# Antibody Fv design against a prevent-host-death family antitoxin

The target is a type II toxin-antitoxin system prevent-host-death family antitoxin from Gemmatimonadota, possibly a single domain of it.

Target sequence: MAFHWTPARMDQLERAAREGRRVALSRRGTEFVVVARRLELSGKGEKFVGFLSMTGREIVFELRHIESFEVLG

Starting Fv, numbered sequentially along each chain: VH: QVQLQQPGAELVMPGASVKLSCKASGYTITDYSMHWVKQRPGEGLEWIGEINAGRDYTNDNQKFKGKATLTVDKSSSTAYMQLSSLTSEDSAVYYCARFSNEDDDTWGMDYWGQGTSVTVSS VL: DIQMTQSPSSLSASLGGKVTITCKASQDVFNYLAWYQHKPGKGPRLLIHYAKNLAPGIPSRFSGSGSGRDYSFSISNLEPVDIATYYCLQYVWDGTFGAGTKLELK

Predicted complex (target, then binder):
């Protein structure tokens, strides 16, 4: 069953970004755990920006490549 | 000149807690994350977690959730790790290590303490 | 969680020789992989970061390579001071060390 973006899922992710929560996600079969930073919904495609805390770098995900996510504690 | 100073040994009772210190000198503690690493006798290295006092976050290995609590006292430039509910499985050497930042052109734990040997005995 | 499988667990090699140690990740780690040397009684020492970059002060006889899930570390021109245990570390969002490789000289 394919993952689909819904308003509820968008709201969940946007709230995680406002609260600085960790998000576990799968992007094209690869798992990541990031600190949620923001959604970027203008320009060239919809994107989610996370922070890879150990590297000290932000990472950008195109929403269309995300196959699942879970907001962590 | 960067140094991370740790006490050499701690002897503690089962069920108690211990707070391990790591005093940083030669740099500003809030500019780098501090990491903690465990090594049991005869075993390999195991990452416990990190704290970045300047960016105000922690990142803990799920295995140590509830066991290890990381803090930093900025005024004394000292990082702490509290280990709770001690058992013999917690007997190990514990290292603190600074993780380099983007200004260093290095990505890793570049300076390490000499380790604190924790012995949990009855 | 990301697992790291480090091989071999131990090595014996001759002075002046070359050894290679491998680490395989359970998923792509995007070259966020480091190699550490650890001698008893001392803190570990960073040798290689970002899969292939020498840390400051590390001799060029140490090298790292690989990408994706598969990474290698080599020491050429082995010296007695290289007797140690070597570990890889992935550091994408958390840290996982490999199990370690003990290096002994023949």
């Amino acid at each position: 069953m394919a993952f689909h973006w819904t308003p509820a899922r968008m709201d969940q992710l946007e709230r995680a970004a406002r609260e600085g929560r960790r998000v576990a996600l799968s992007r094209r079969g690869t798992e990541f755990v990031v600190v949620a930073r923001r959604l970027e919904l203008s320009g060239k495609g919809e994107k989610f920006v996370g922070f890879l805390s150990m590297t000290g770098r932000e990472i950008v995900f195109e929403l269309r490549h995300i196959e699942s996510f879970e907001v962590l504690g | 000149q960067v140094q991370l100073q740790q006490p050499g040994a701690e002897l503690v009772m089962p069920g108690a807690s211990v707070k391990l210190s790591c005093k940083a000198s030669g740099y500003t503690i809030t500019d780098y994350s501090m990491h903690w690493v465990k090594q049991r006798p005869g075993e390999g290295l195991e990452w416990i977690g990190e704290i970045n006092a300047g960016r105000d976050y922690t990142n803990d290995n799920q295995k140590f959730k509830g066991k290890a609590t990381l803090t930093v006292d900025k005024s004394s430039s000292t990082a702490y790790m509290q280990l709770s509910s001690l058992t013999s499985e917690d007997s190990a050497v514990y290292y603190c290590a600074r993780f380099s930042n983007e200004d260093d052109d290095t990505w890793g734990m570049d300076y390490w303490g000499q380790g604190t040997s924790v012995t949990v005995s009855s | 969680d990301i697992q790291m499988t480090q091989s071999p667990s131990s090595l014996s090699a001759s002075l002046g020789g070359k050894v290679t140690i491998t680490c395989k990740a359970s998923q792509d780690v995007f070259n966020y992989l480091a190699w550490y040397q650890h001698k008893p009684g001392k803190g570990p020492r960073l040798l290689i970061h970002y899969a292939k970059n020498l840390a400051p002060g590390i001799p060029s006889r140490f090298s790292g390579s690989g990408s994706g899930r598969d990474y290698s570390f080599s020491i050429s021109n082995l010296e007695p001071v290289d007797i140690a245990t070597y570990y890889c570390l992935q550091y994408v969002w958390d840290g996982t060390f490999g199990a370690g490789t003990k290096l002994e000289l023949k």

All structures and effects on binding here are a model's predictions, presumably reasonable but not measured.

## 1. VL Y32D

VL Y32D is predicted to bind far worse than the starting design, which serves as the reference. In CDR-L1, Tyr32 rests against target Thr55; with aspartate there, the complex has no reliable placement. A short, charged side chain probably cannot supply the ring's packing surface.

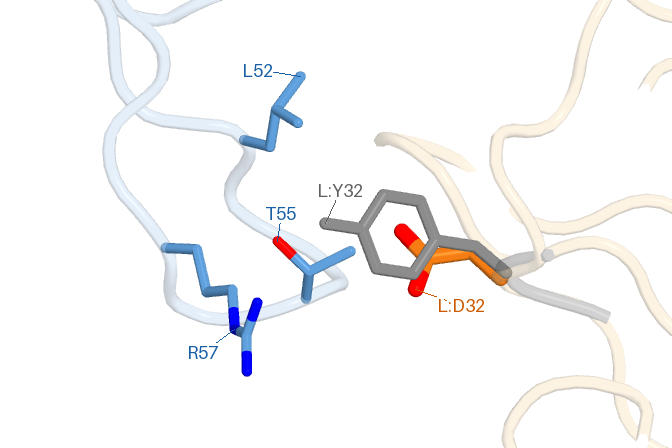
VL Y32D near target Leu52, Thr55 and Arg57, with the old side chain in gray, the new one in orange and target residues in blue. Dashes in these pictures mark polar contacts in a single prediction; the text counts only contacts that most of the models share.

## 2. VL G95V

The replacement VL G95V is expected to hurt badly. Gly95 in CDR-L3 only grazes target Met54, and the valine variant finds no convincing binding position. A branched side chain may crowd this spot, or the loop may need the backbone angles that glycine allows.

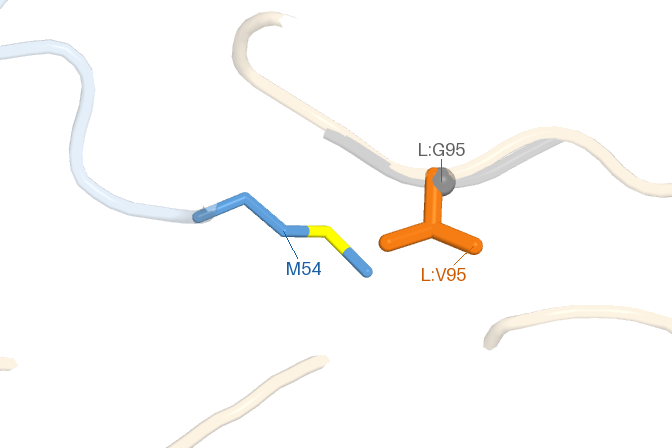
VL G95V beside target Met54.

## 3. VL W93F

VL W93F is predicted to stabilize the complex and becomes the reference. Trp93 in CDR-L3 lies against target Glu31, Phe32 and Val33, with a backbone hydrogen bond to target Ser53. Phenylalanine instead packs against target Arg22, Val33, Val34, Val35 and Ser53. Elsewhere, VH Asp31 gains a backbone hydrogen bond to target Arg57.

The smaller ring, which has no polar atom, plausibly suits the valine-rich strand better. The change in partners also suggests that the Fv settles differently on the target.

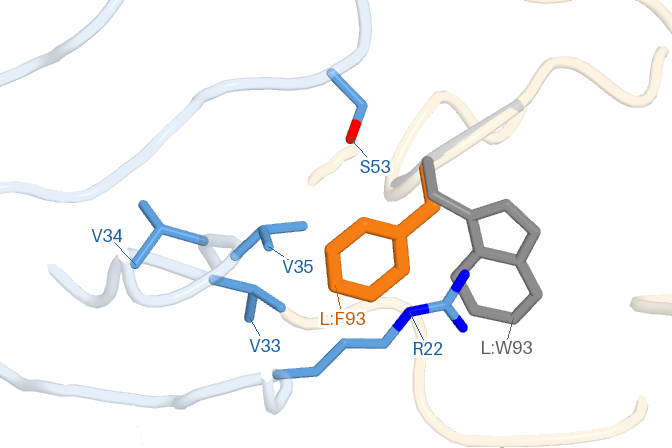
VL W93F with target Arg22, Val33, Val34, Val35 and Ser53.

## 4. VL Y32D

On the reference carrying VL Phe93, VL Y32D is predicted to be strongly deleterious. Tyr32 now hydrogen-bonds to the backbone of target Val33, a residue that aspartate hardly reaches. The Fv shifts, so that VH Trp107 gains contact with target Phe32 while VL Phe93 leaves target Ser53. Aspartate fares poorly in both backgrounds, which suggests that the position needs tyrosine's reach or bulk, or tolerates a negative charge badly.

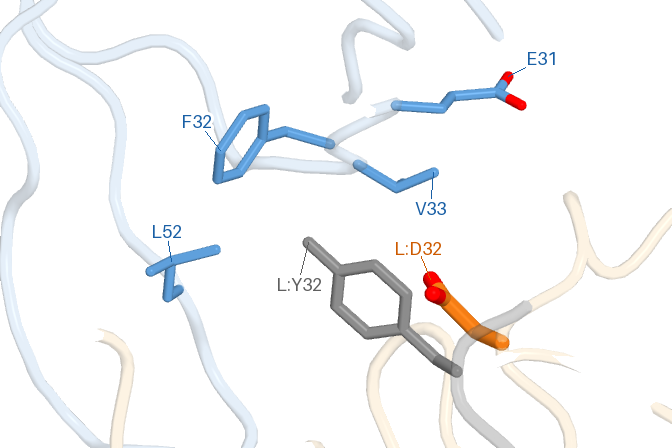
VL Y32D among target Glu31, Phe32, Val33 and Leu52.

## 5. VL G95V

In the same background, VL G95V is predicted to destabilize the complex severely. Gly95 still just brushes target Met54, and valine again leaves the binding arrangement uncertain. So light a contact cannot explain the loss, making limited space or loop shape the likelier cause.

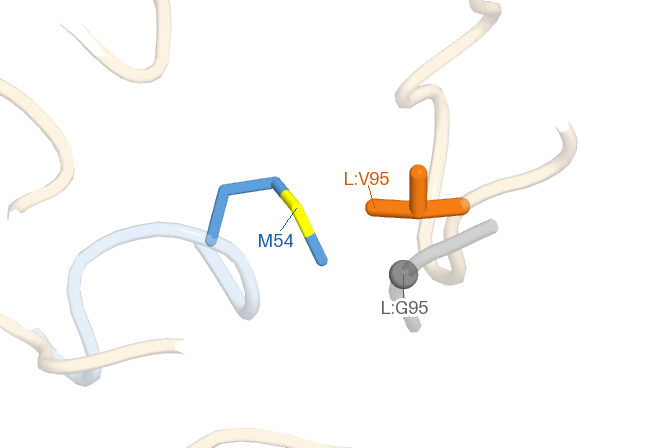
The VL G95V site and target Met54.

## 6. VL D94R

With VL D94R, the Fv is predicted to bind much worse. Asp94 in CDR-L3 has only a marginal contact with target Met54, and the arginine variant cannot be placed with confidence. The contacts offer no explanation, though a longer side chain of opposite charge could disturb the loop that presents VL Phe93.

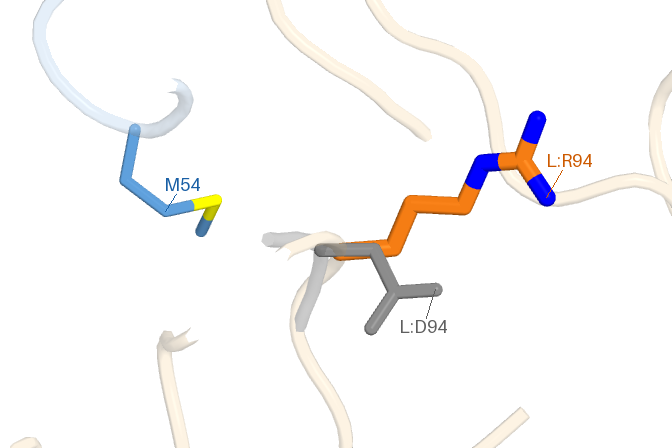
VL D94R next to target Met54.

## 7. VL F30G

VL F30G is expected to hurt greatly. Phe30 in CDR-L1 covers target Glu31, Val33 and Leu72, whereas the glycine variant has no well-defined bound position. Removing the ring probably uncovers a largely hydrophobic patch and may also loosen the loop.

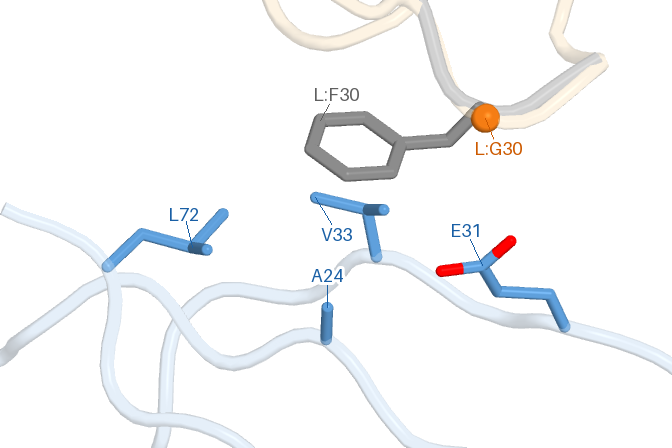
VL F30G facing target Ala24, Glu31, Val33 and Leu72.

## 8. VH D103Q

A strongly deleterious effect is predicted for VH D103Q. Asp103 in CDR-H3 forms a salt bridge with target Arg57, and with glutamine no dependable complex emerges. The amide can still make hydrogen bonds but cannot balance the arginine's charge, which may account for the loss.

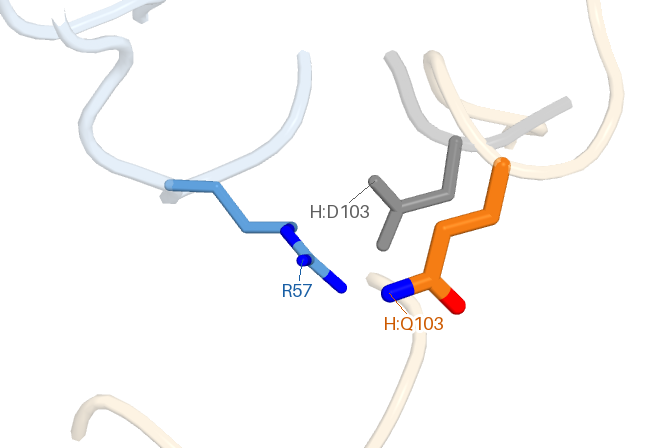
VH D103Q and target Arg57.

## 9. VH F99Y

VH F99Y is predicted to destabilize the complex substantially. Both rings pack against target Met54 and Thr55 from CDR-H3, so the contacts do not show why. One possibility is that the added hydroxyl is buried with too little room or no hydrogen-bonding partner.

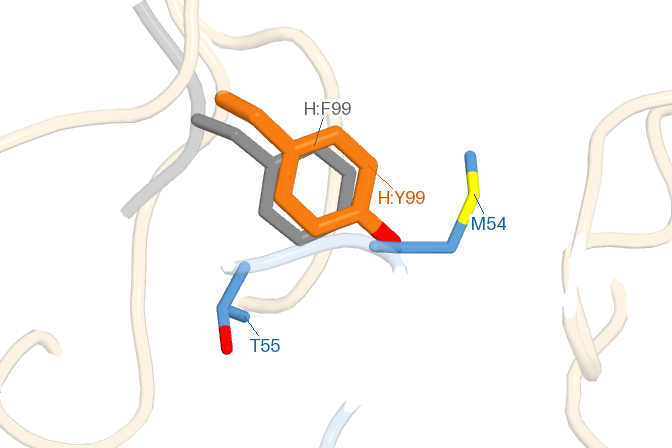
VH F99Y against target Met54 and Thr55.

## 10. VH Y57D

The VH Y57D variant is predicted to bind far worse. Tyr57 in CDR-H2 lies across target Phe51, Ser53 and Gly56 and hydrogen-bonds to the Ser53 backbone. Aspartate keeps only a faint contact with Phe51. VH Arg55 now packs against that target ring, but apparently cannot make up for the lost aromatic surface and hydrogen bond.

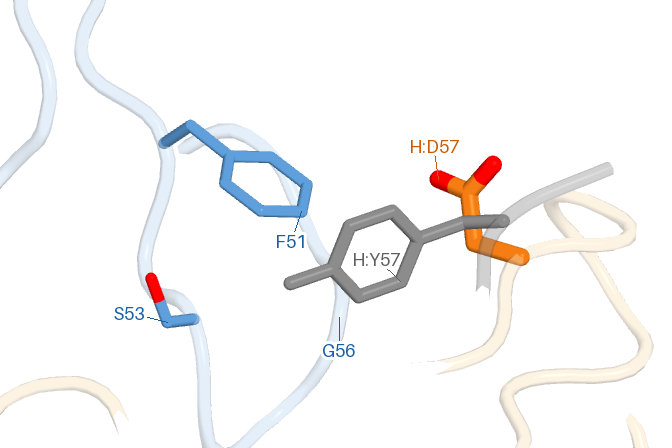
VH Y57D with target Phe51, Ser53 and Gly56.

## 11. VH E102P

VH E102P is expected to help, and the reference now carries it along with VL W93F. Glu102 in CDR-H3 is only loosely in touch with target Glu58, a residue of the same charge. Proline packs against target Leu52 and Thr55, and VH Trp107 gains contact with target Phe32. The benefit could come from the new nonpolar packing, from removing an acid near another acid, or from a stiffer loop; this variant does not separate them.

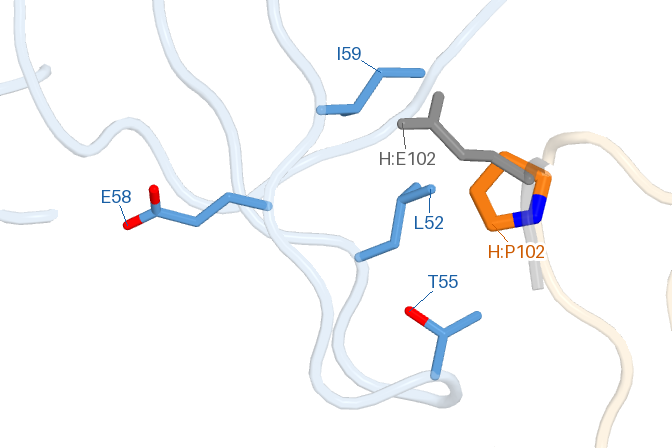
VH E102P among target Leu52, Thr55, Glu58 and Ile59.

## 12. VH R55L

VH R55L is predicted to be deleterious. Arg55 in CDR-H2 packs against target Arg57 despite their like charges, while leucine contacts target Phe51 instead. VH Asn52 moves its hydrogen bond from the backbone of target Thr55 to that of Gly56. VH Ser33 loses its packing on target Thr55, and VH Trp107 gains a hydrogen bond to that residue. This rearrangement around the target loop may cost more than relieving the repulsion gains.

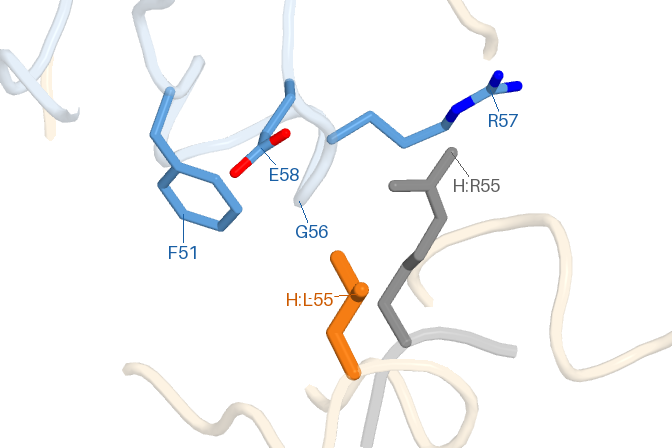
VH R55L near target Phe51, Gly56, Arg57 and Glu58.

## 13. VL Y91T

VL Y91T is predicted to be roughly neutral, and the reference keeps tyrosine. Either side chain packs against target Met54 from CDR-L3, although with threonine VH Trp107 loses contact with target Phe32. A small side chain therefore seems sufficient here, and the Trp107 contact may contribute little.

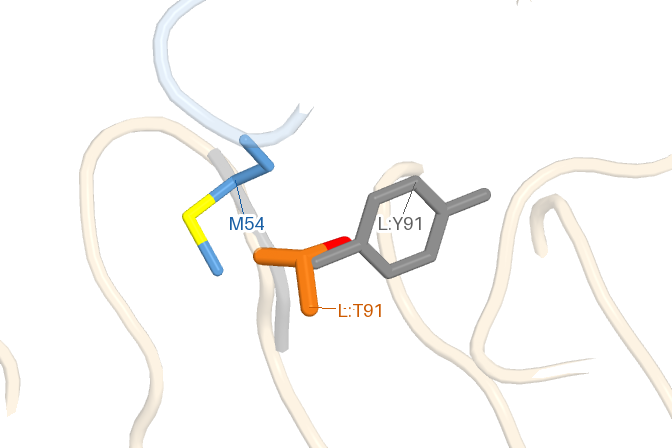
VL Y91T alongside target Met54.

## 14. VL Y50I

Little change in binding is expected from VL Y50I, which is not carried forward. Tyr50 in CDR-L2 hydrogen-bonds to the backbone of target Glu31, while isoleucine makes no consistent contact with the target. That bond appears dispensable, perhaps because water can readily take its place.

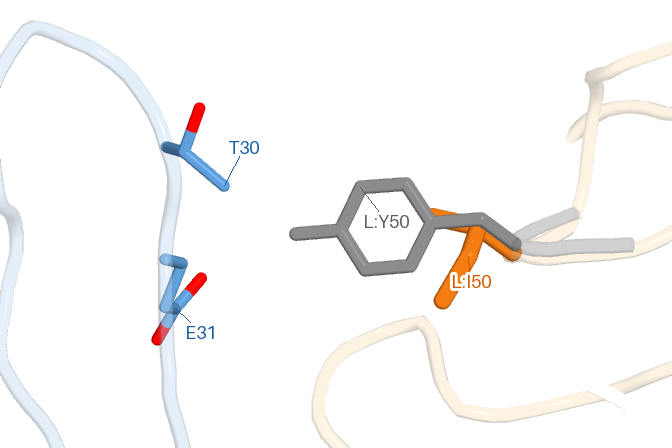
VL Y50I near target Thr30 and Glu31.

## 15. VH N59I

VH N59I is expected to hurt. Asn59 in CDR-H2 lightly touches target Ser53 and Met54. Isoleucine packs against Ser53, and VH Ser33 gains a hydrogen bond to the backbone of target Thr55. However, VH Tyr57 loses both its packing and its hydrogen bond at target Ser53, and VL Phe93 loses contact there too. The branched side chain seems to make its own contact at its neighbors' expense.

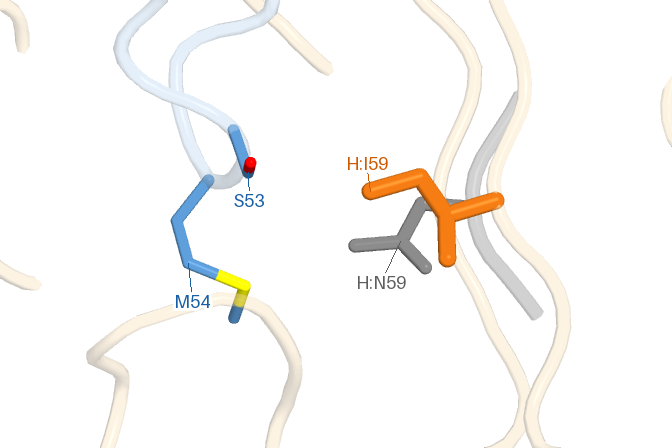
VH N59I with target Ser53 and Met54.

## Best design and what the target favors

The best design is the reference from step 11, combining VL W93F and VH E102P. It is predicted to bind far better than the starting Fv, with moderate confidence in the modelled interface.

Final sequence: VH: QVQLQQPGAELVMPGASVKLSCKASGYTITDYSMHWVKQRPGEGLEWIGEINAGRDYTNDNQKFKGKATLTVDKSSSTAYMQLSSLTSEDSAVYYCARFSNPDDDTWGMDYWGQGTSVTVSS VL: DIQMTQSPSSLSASLGGKVTITCKASQDVFNYLAWYQHKPGKGPRLLIHYAKNLAPGIPSRFSGSGSGRDYSFSISNLEPVDIATYYCLQYVFDGTFGAGTKLELK

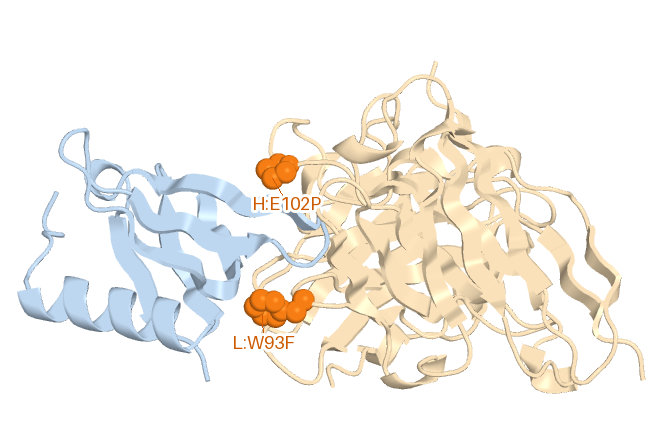
The whole final complex, with the target in pale blue, the Fv in pale orange and side chains that differ from the start as orange spheres.

The predicted interface centers on the target loop from Ser53 to Thr55. Target Met54 is surrounded by VH His35, Trp47, Glu50 and Phe99 and by VL Tyr91. Around this loop, the predictions favor phenylalanine over tyrosine at VH 99, a tyrosine at VH 57 that reaches the target backbone, and proline over glutamate at VH 102. Near target Arg57 they favor keeping VH Arg55 and Asp103, although the Asp103 salt bridge seen in step 8 is not evident in the final model.

On the target strand around Val33, the predictions favor aromatic side chains: phenylalanine at VL 30, tyrosine at VL 32, and phenylalanine rather than tryptophan at VL 93. VL 50 and VL 91 appear more tolerant, accepting isoleucine and threonine respectively.

The predictions argue against trading VL Tyr32 or VH Tyr57 for aspartate and against removing the ring at VL 30. They also disfavor arginine at VL 94 and branched hydrophobic residues at VL 95 or VH 59, where the original residues seem to matter despite making little direct contact.